User: A lone arginine stands among the many acidic residues of this site on archaeal large ribosomal subunit protein uL29. How are nanobodies against it compared?

Target: MAILHVDEIRDMTAAEREVELEQLETELLNEKAVLAAGGAPENPGRIGELKRTIARVKTIQREEGDFDE

Starting nanobody: QVQLQESGGGLVQAGGSLRLSCAASEHTYSIRLMGWFRQAPGKEREFVAAIMWYLGRTYYADSVKGRFTISRDNAKRTQYLQMSSLKPEDTAVYYCAASENYRGRSDSDEYDYWGQGTQVTVSS

Computed backbone of the complex, before any changes:
């Protein structure tokens, strides 16, 4: 199941999207660190879903103009 | 796997205050929504409050608005329910719940993880 749906991300403010992006990137970093140390991930496919969700948030940030002045 | 542990329940006089705590396991990066539900004897479980873990938005049942406050401490992986102006009608077992998405809010069927419950009794 997707971590965040498009409609949920669009309903966030620009600040809220930045908070979620930071958290998603932290989660991805932690999952990659476990893998690099030779560990088995608890949830196979989590890294892929995190990458897709991060890309989705970034796309919506651009579409919503989060960085425009 | 996420595990939730409630504490802080007990007996209190009407008009009094009580603070419930719910601690989550060390691996809670996936949790997005945390909440409280309650169940009185012979009644269905009902929504009390929820908080978006990272975003901080809060939601309350009408019956507790203005009296209860939900909060969280991300560093301690703990959420709190501050209950004030307690009434006998608030007597119930209070359950901590958590979800990996924001979709559940007040719908108990959408929460994935549950604590064991803590009894709150408000005497008149």
């Amino acid at each position: 199941m997707a971590i965040l749906h498009v409609d949920e991300i669009r309903d966030m403010t620009a600040a809220e999207r930045e908070v979620e992006l930071e958290q998603l990137e932290t989660e991805l970093l932690n999952e990659k660190a476990v893998l690099a140390a030779g560990g088995a991930p608890e949830n196979p496919g989590r890294i892929g879903e995190l990458k897709r969700t991060i890309a989705r948030v970034k796309t919506i940030q651009r579409e919503e103009g989060d960085f425009d002045e | 796997q996420v595990q939730l542990q409630e504490s802080g329940g007990g007996l209190v006089q009407a008009g009094g205050s009580l603070r419930l705590s719910c601690a989550a396991s060390e691996h809670t990066y996936s949790i997005r929504l945390m909440g409280w539900f309650r169940q009185a004897p012979g009644k269905e479980r009902e929504f009390v409050a929820a908080i978006m873990w990272y975003l901080g938005r809060t939601y309350y049942a009408d019956s507790v608005k203005g009296r209860f406050t939900i909060s969280r401490d991300n560093a301690k992986r703990t959420q709190y329910l501050q209950m004030s102006s307690l009434k006998p009608e608030d007597t119930a077992v209070y359950y901590c719940a958590a979800s990996e998405n924001y979709r559940g809010r007040s719908d108990s069927d959408e929460y994935d993880y549950w604590g064991q419950g803590t009894q709150v009794t408000v005497s008149s």

Model: A model scores each interface, so all structures and outcomes are computed, not measured. Numbering is sequential along each chain, not by an antibody scheme.

User: What does R32F+Y54L do to the binder?

Model: In CDR1, Arg32 forms salt bridges with target Glu20 and Glu27; in CDR2, Tyr54 hydrogen-bonds to target Gln23. The variant is far inferior by the score, with no reliable pose. Lost charge pairing may contribute.

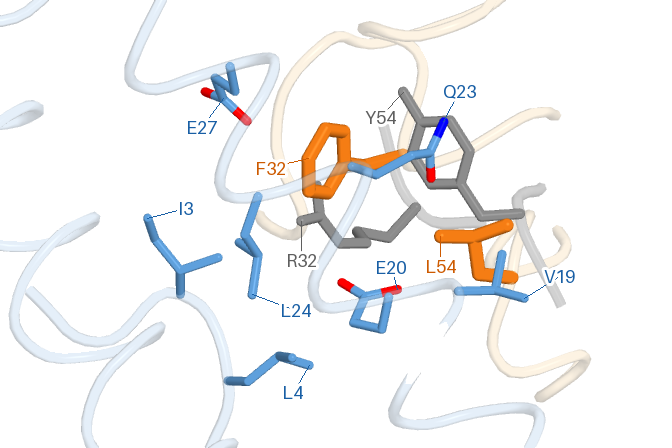
R32F+Y54L near target Glu20, Gln23 and Glu27, with old side chains gray, new ones orange and target residues blue. Each close-up shows one of several predicted models, with close polar atoms joined by dashes; the text goes by what most predictions agree on, which may be fewer bonds.

User: And S30K+Y54T+R57M?

Model: Besides Tyr54, this replaces Ser30, whose backbone bonds to target Glu27, and Arg57, which pairs with target Asp11 and Glu16. It scores as far inferior and cannot be placed confidently. Again, salt bridges may be missed.

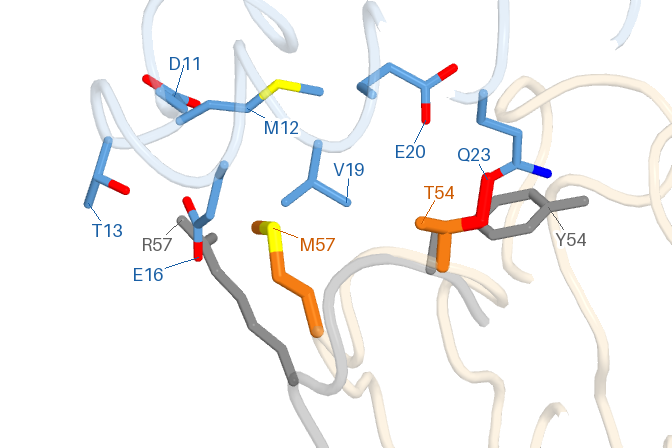
Y54T+R57M near target Asp11, Glu16 and Gln23.

User: What about R32S+N101L+R103G?

Model: Arg32 changes alongside CDR3's Asn101, which grazes target Ile3, and Arg103, which engages target Ala2, His5 and Glu8. The result is far inferior. No dependable pose emerges, perhaps because two positive charges facing an acidic surface disappear.

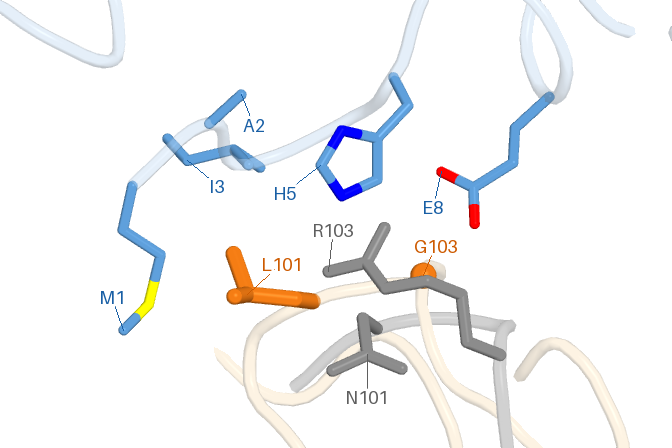
N101L+R103G near target Ile3, His5 and Glu8.

User: Y29V+R32K+Y54F?

Model: Along with Arg32 and Tyr54, this edits Tyr29, which lies against target Thr26, Glu27 and Asn30. By the score it is far inferior, its placement uncertain. Preserving charge is apparently insufficient in this combination.

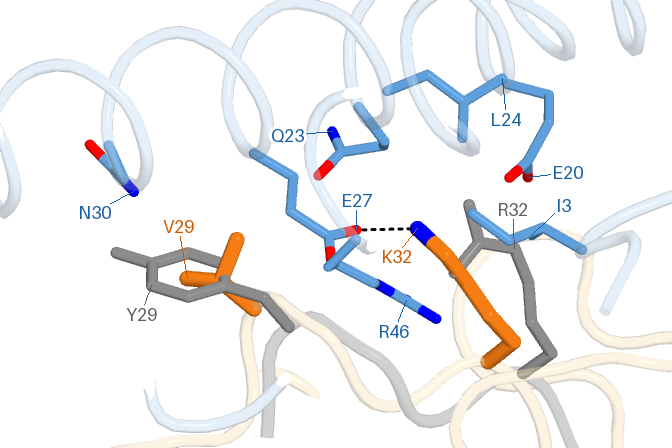
Y29V+R32K near target Glu20, Glu27 and Asn30.

User: How does S30G+Y102R fare?

Model: Ser30 bonds to target Glu27, while Tyr102 touches target Leu4 and hydrogen-bonds to Glu20. This too is far inferior, so the start remains the working design. There is no trustworthy pose to explain why.

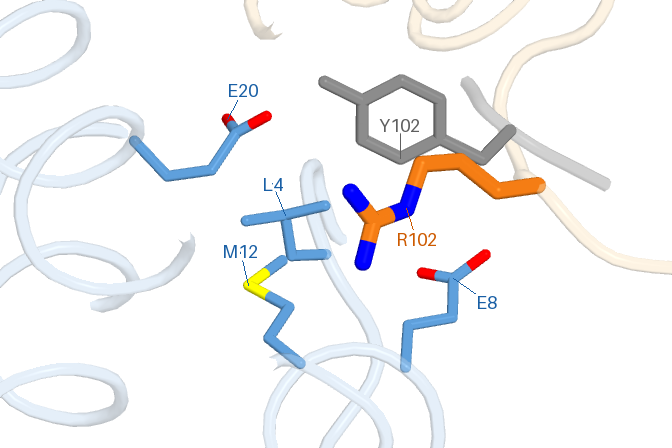
Y102R near target Leu4 and Glu20.

User: And S30N+L55V?

Model: Ser30 now changes with Leu55, which rests on target Met12, Glu16 and Val19. The pair is superior by the score and becomes the working design. Val55 touches only target Glu16, while binder Asn30 meets target Glu27 and makes a backbone hydrogen bond to Arg46, the site's arginine. Binder Glu100 also pairs with that arginine. These gains may outweigh two bonds lost by binder Arg103.

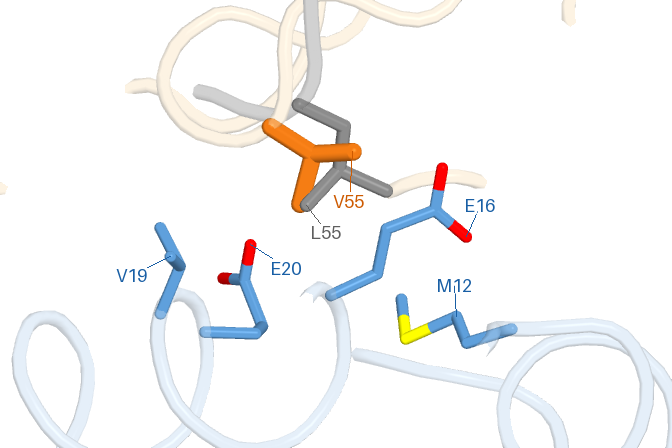
L55V near target Met12, Glu16 and Val19.

User: What happens with Y29F+Y54F?

Model: The tyrosines now lean on target Asn30 and Gln23, respectively. The score is about level, and neither edit is kept. Both rings retain their partners, with Phe29 adding target Thr26 and Glu27, so the hydroxyls seem dispensable.

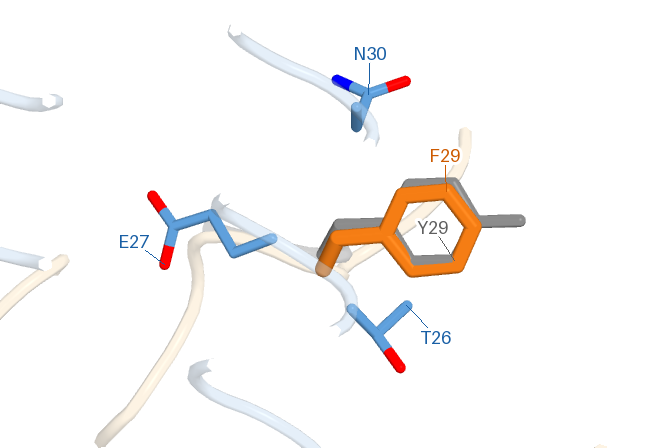
Y29F near target Thr26, Glu27 and Asn30.

User: Y54F+N101I+G104L?

Model: Tyr54 touches target Gln23, Asn101 contacts target Ile3 and Arg46, and Gly104 has no stable partner. This round's variant is superior, and all three edits carry forward. Phe54 keeps its contact, Ile101 covers target Met1 and Ile3, and Leu104 finds no consistent partner. Hydrophobic packing at the target's N-terminus plausibly helps, though no edit is isolated.

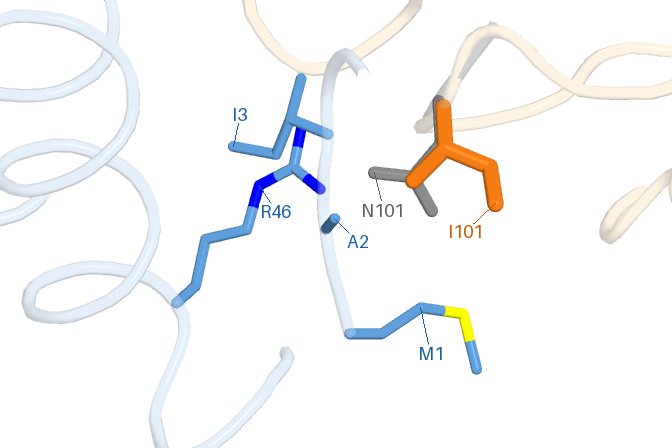
N101I near target Met1, Ile3 and Arg46.

User: What about R32Q+Y102M?

Model: Arg32 has its salt bridges and touches target Ile3 and Leu24; Tyr102 contacts target Ile3, Leu4 and Glu20. The score rates the change inferior. Gln32 hydrogen-bonds to target Glu20 but cannot form salt bridges, and Met102 loses that glutamate. Either loss could matter.

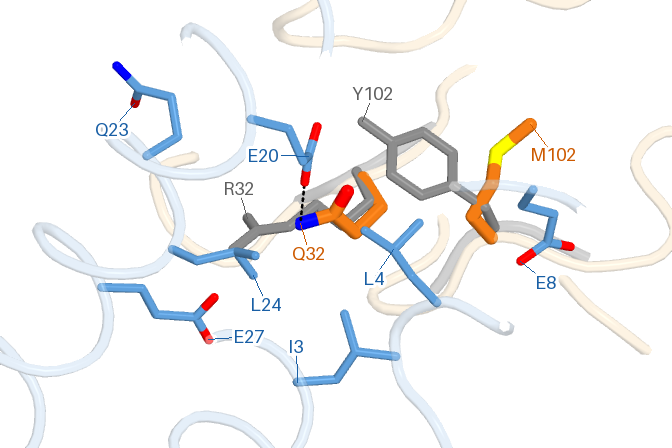
R32Q+Y102M near target Leu4, Glu20 and Glu27.

User: And E100R+I101D?

Model: Glu100 bonds to target Asn43 and Arg46, and Ile101 covers target Met1 and Ile3. This comes out inferior. Asp101 takes over the salt bridge but loses target Met1, while Arg100 keeps only a backbone bond. Moving the acid seems not to repay those losses.

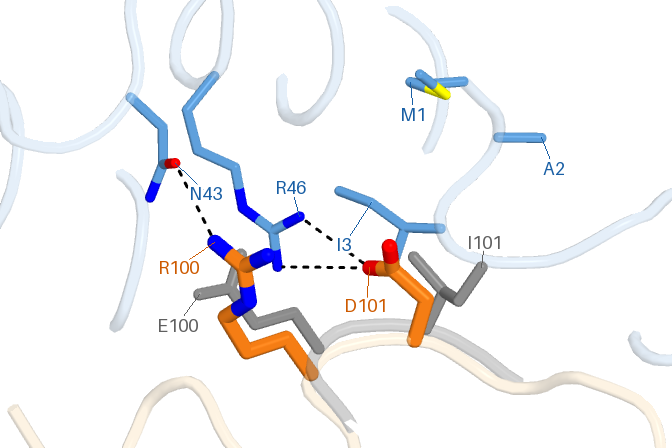
E100R+I101D near target Ile3, Asn43 and Arg46.

User: How does E110I+D112I fare?

Model: Neither CDR3 acid touches the target consistently. The variant is far superior by the score and becomes the working design. The isoleucines make no lasting contact either, but binder Arg103 gains bonds to the backbone of target Ala2 and Ile3 and rests on His5. Shedding negative charge may ease repulsion from the acidic site or reshape the loop.

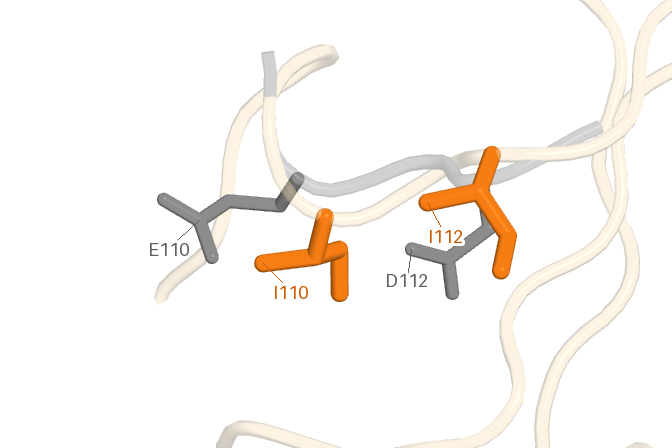
E110I+D112I, with no target residue close enough to draw.

User: V55I+I101T?

Model: Val55 touches target Glu16; Ile101 covers target Met1 and Ile3. The outcome is far inferior. Ile55 reaches more of the target helix, while Thr101 trades packing against target Ile3 for hydrogen bonds to the backbone. CDR1 also loses packing, which polar gains may not offset.

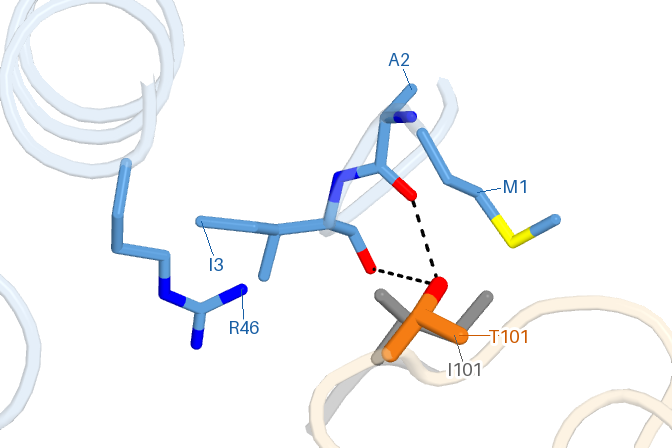
I101T near target Met1, Ala2 and Ile3.

User: What about F54Y+L104V?

Model: Phe54 meets target Gln23, and Leu104 by now lies along target Asp7, Glu8 and Asp11. By the score, the pair is inferior. Tyr54 keeps its partner, but Val104 only brushes target Glu8, suggesting that valine is too short.

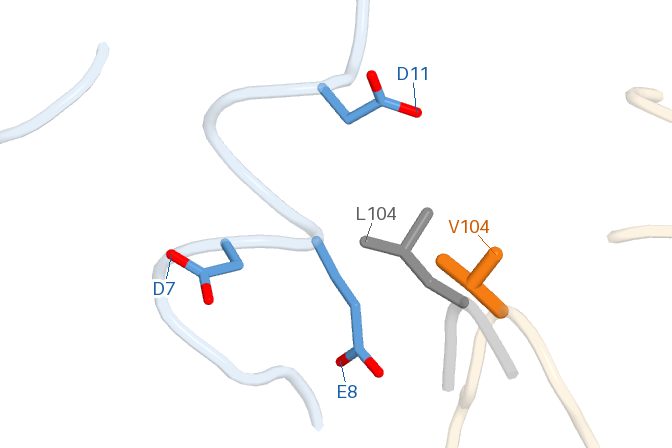
L104V near target Asp7, Glu8 and Asp11.

User: And R32M+L104Y?

Model: Arg32 bridges target Glu20 and Glu27, and Leu104 covers the patch around target Glu8. Replacing them proves far inferior, leaving no convincing pose. Methionine lacks the charge, and tyrosine may be too bulky.

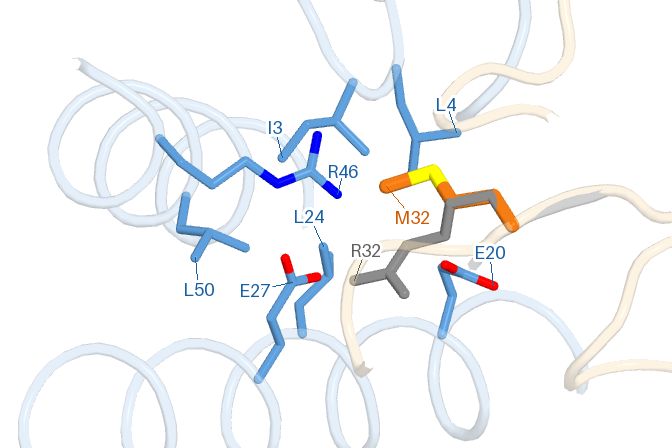
R32M, overlaid on the working design's pose, near target Glu20 and Glu27.

User: What does I101T+L104G do?

Model: The old side chains cover target Met1 and Ile3, and Asp7, Glu8 and Asp11, respectively. The score marks this far inferior. Thr101 keeps only target Ile3 and Gly104 holds nothing steadily, so reduced packing is a likely cause.

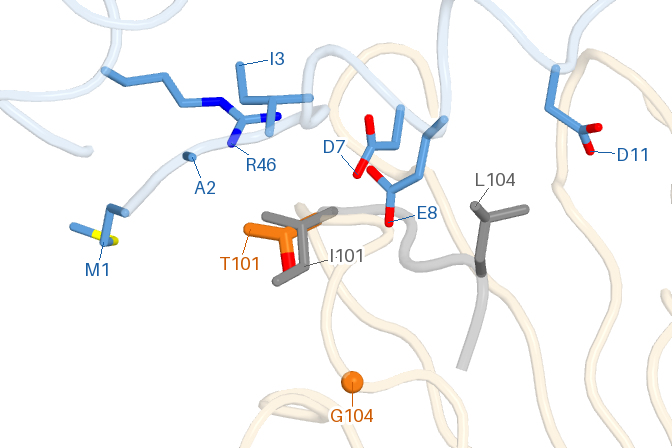
I101T+L104G near target Met1, Ile3 and Glu8.

User: F54W+I101M?

Model: Phe54 sits against target Gln23, and Ile101 against target Met1 and Ile3. This variant is far inferior. Both replacements keep those partners, so their contacts do not explain it. Their shapes may disturb CDR1, which loses packing against target Leu24 and Glu27.

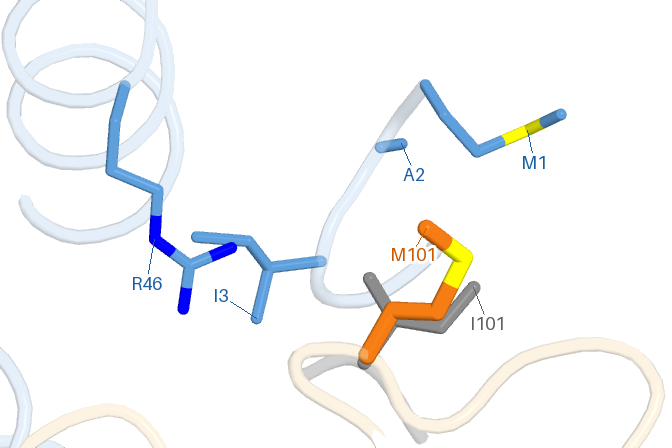
I101M near target Met1 and Ile3.

User: How about V55L+I101V?

Model: Val55 touches target Glu16, and Ile101 the target's N-terminus. The score is essentially unchanged, so the working design stays. Leu55 adds target Met12, Val19 and Glu20, while Val101 retains target Met1 and Ile3. Valine, nonpolar and beta-branched like isoleucine, appears acceptable in this pairing.

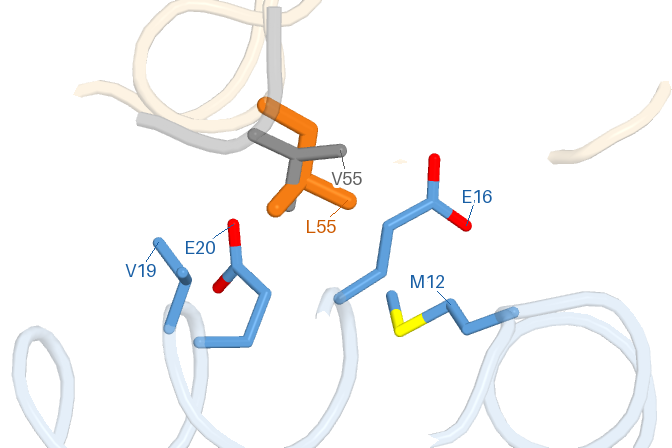
V55L near target Met12, Glu16, Val19 and Glu20.

User: And N30E+R32F?

Model: Binder Asn30 contacts target Glu27 and Arg46, beside the salt bridges of binder Arg32. The result is far inferior, with no credible pose. Adding an acid while removing a base probably suits the target's glutamates poorly.

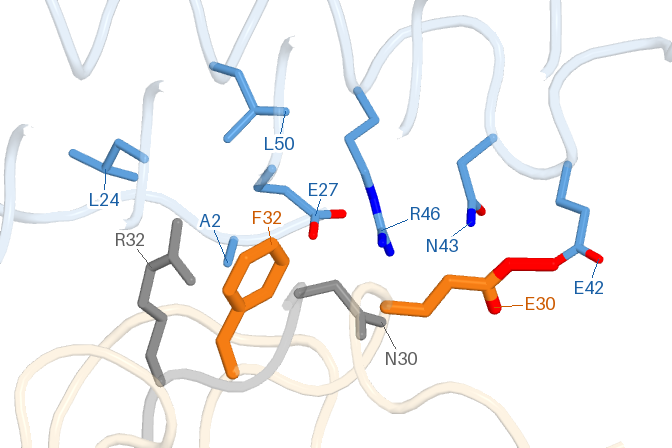
N30E+R32F near target Leu24, Glu27 and Arg46.

User: What happens with Y102F+R103S?

Model: Tyr102 pairs backbones with target Ile3 and touches Leu4 and Glu8; Arg103 holds target Ala2, Ile3 and His5. This is far inferior by the score. Phe102 preserves its contacts, whereas Ser103 bonds to target His5 and Glu8 instead of the backbone, and binder Glu100 loses its salt bridge. That hints at a need for Arg103, without isolating it.

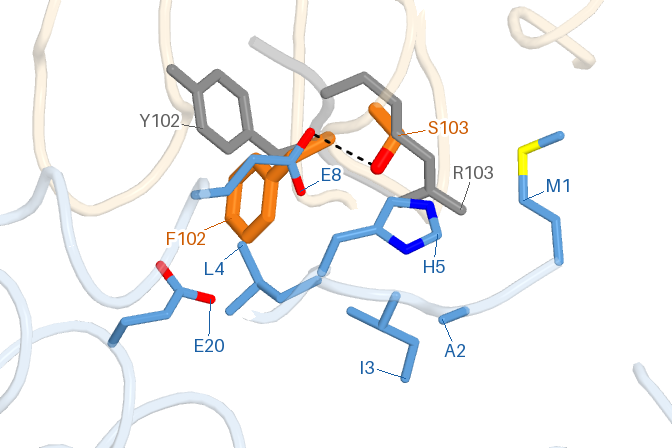
Y102F+R103S near target Ala2, Ile3, His5 and Glu8.

User: Which design is best overall?

Model: The one carrying S30N+Y54F+L55V+N101I+G104L+E110I+D112I, which is far superior to the start by the score and has a confidently predicted interface.

Its sequence: QVQLQESGGGLVQAGGSLRLSCAASEHTYNIRLMGWFRQAPGKEREFVAAIMWFVGRTYYADSVKGRFTISRDNAKRTQYLQMSSLKPEDTAVYYCAASEIYRLRSDSDIYIYWGQGTQVTVSS

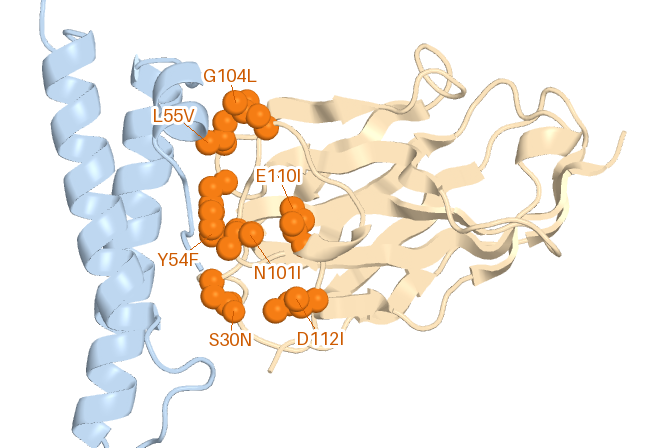
The final complex, with the target pale blue, the binder pale orange and side chains differing from the start as orange spheres.

User: What does this target want from a binder?

Model: The predictions favor binder Arg32 facing target Glu20 and Glu27, binder Arg57 facing target Asp11 and Glu16, and binder Asn30 and Glu100 meeting target Arg46. Along the target's N-terminal stretch, they favor a CDR3 with isoleucine or perhaps valine at 101, an aromatic ring at 102, arginine at 103 and leucine at 104. Binder positions 29 and 54 accept tyrosine or phenylalanine, and 55 valine or leucine.

They disfavor replacing the interface arginines, making 101 polar, shortening 104, and keeping the acids at 110 and 112, even though these lie outside the contact surface. Because the edits come in groups, each single-position preference remains an inference.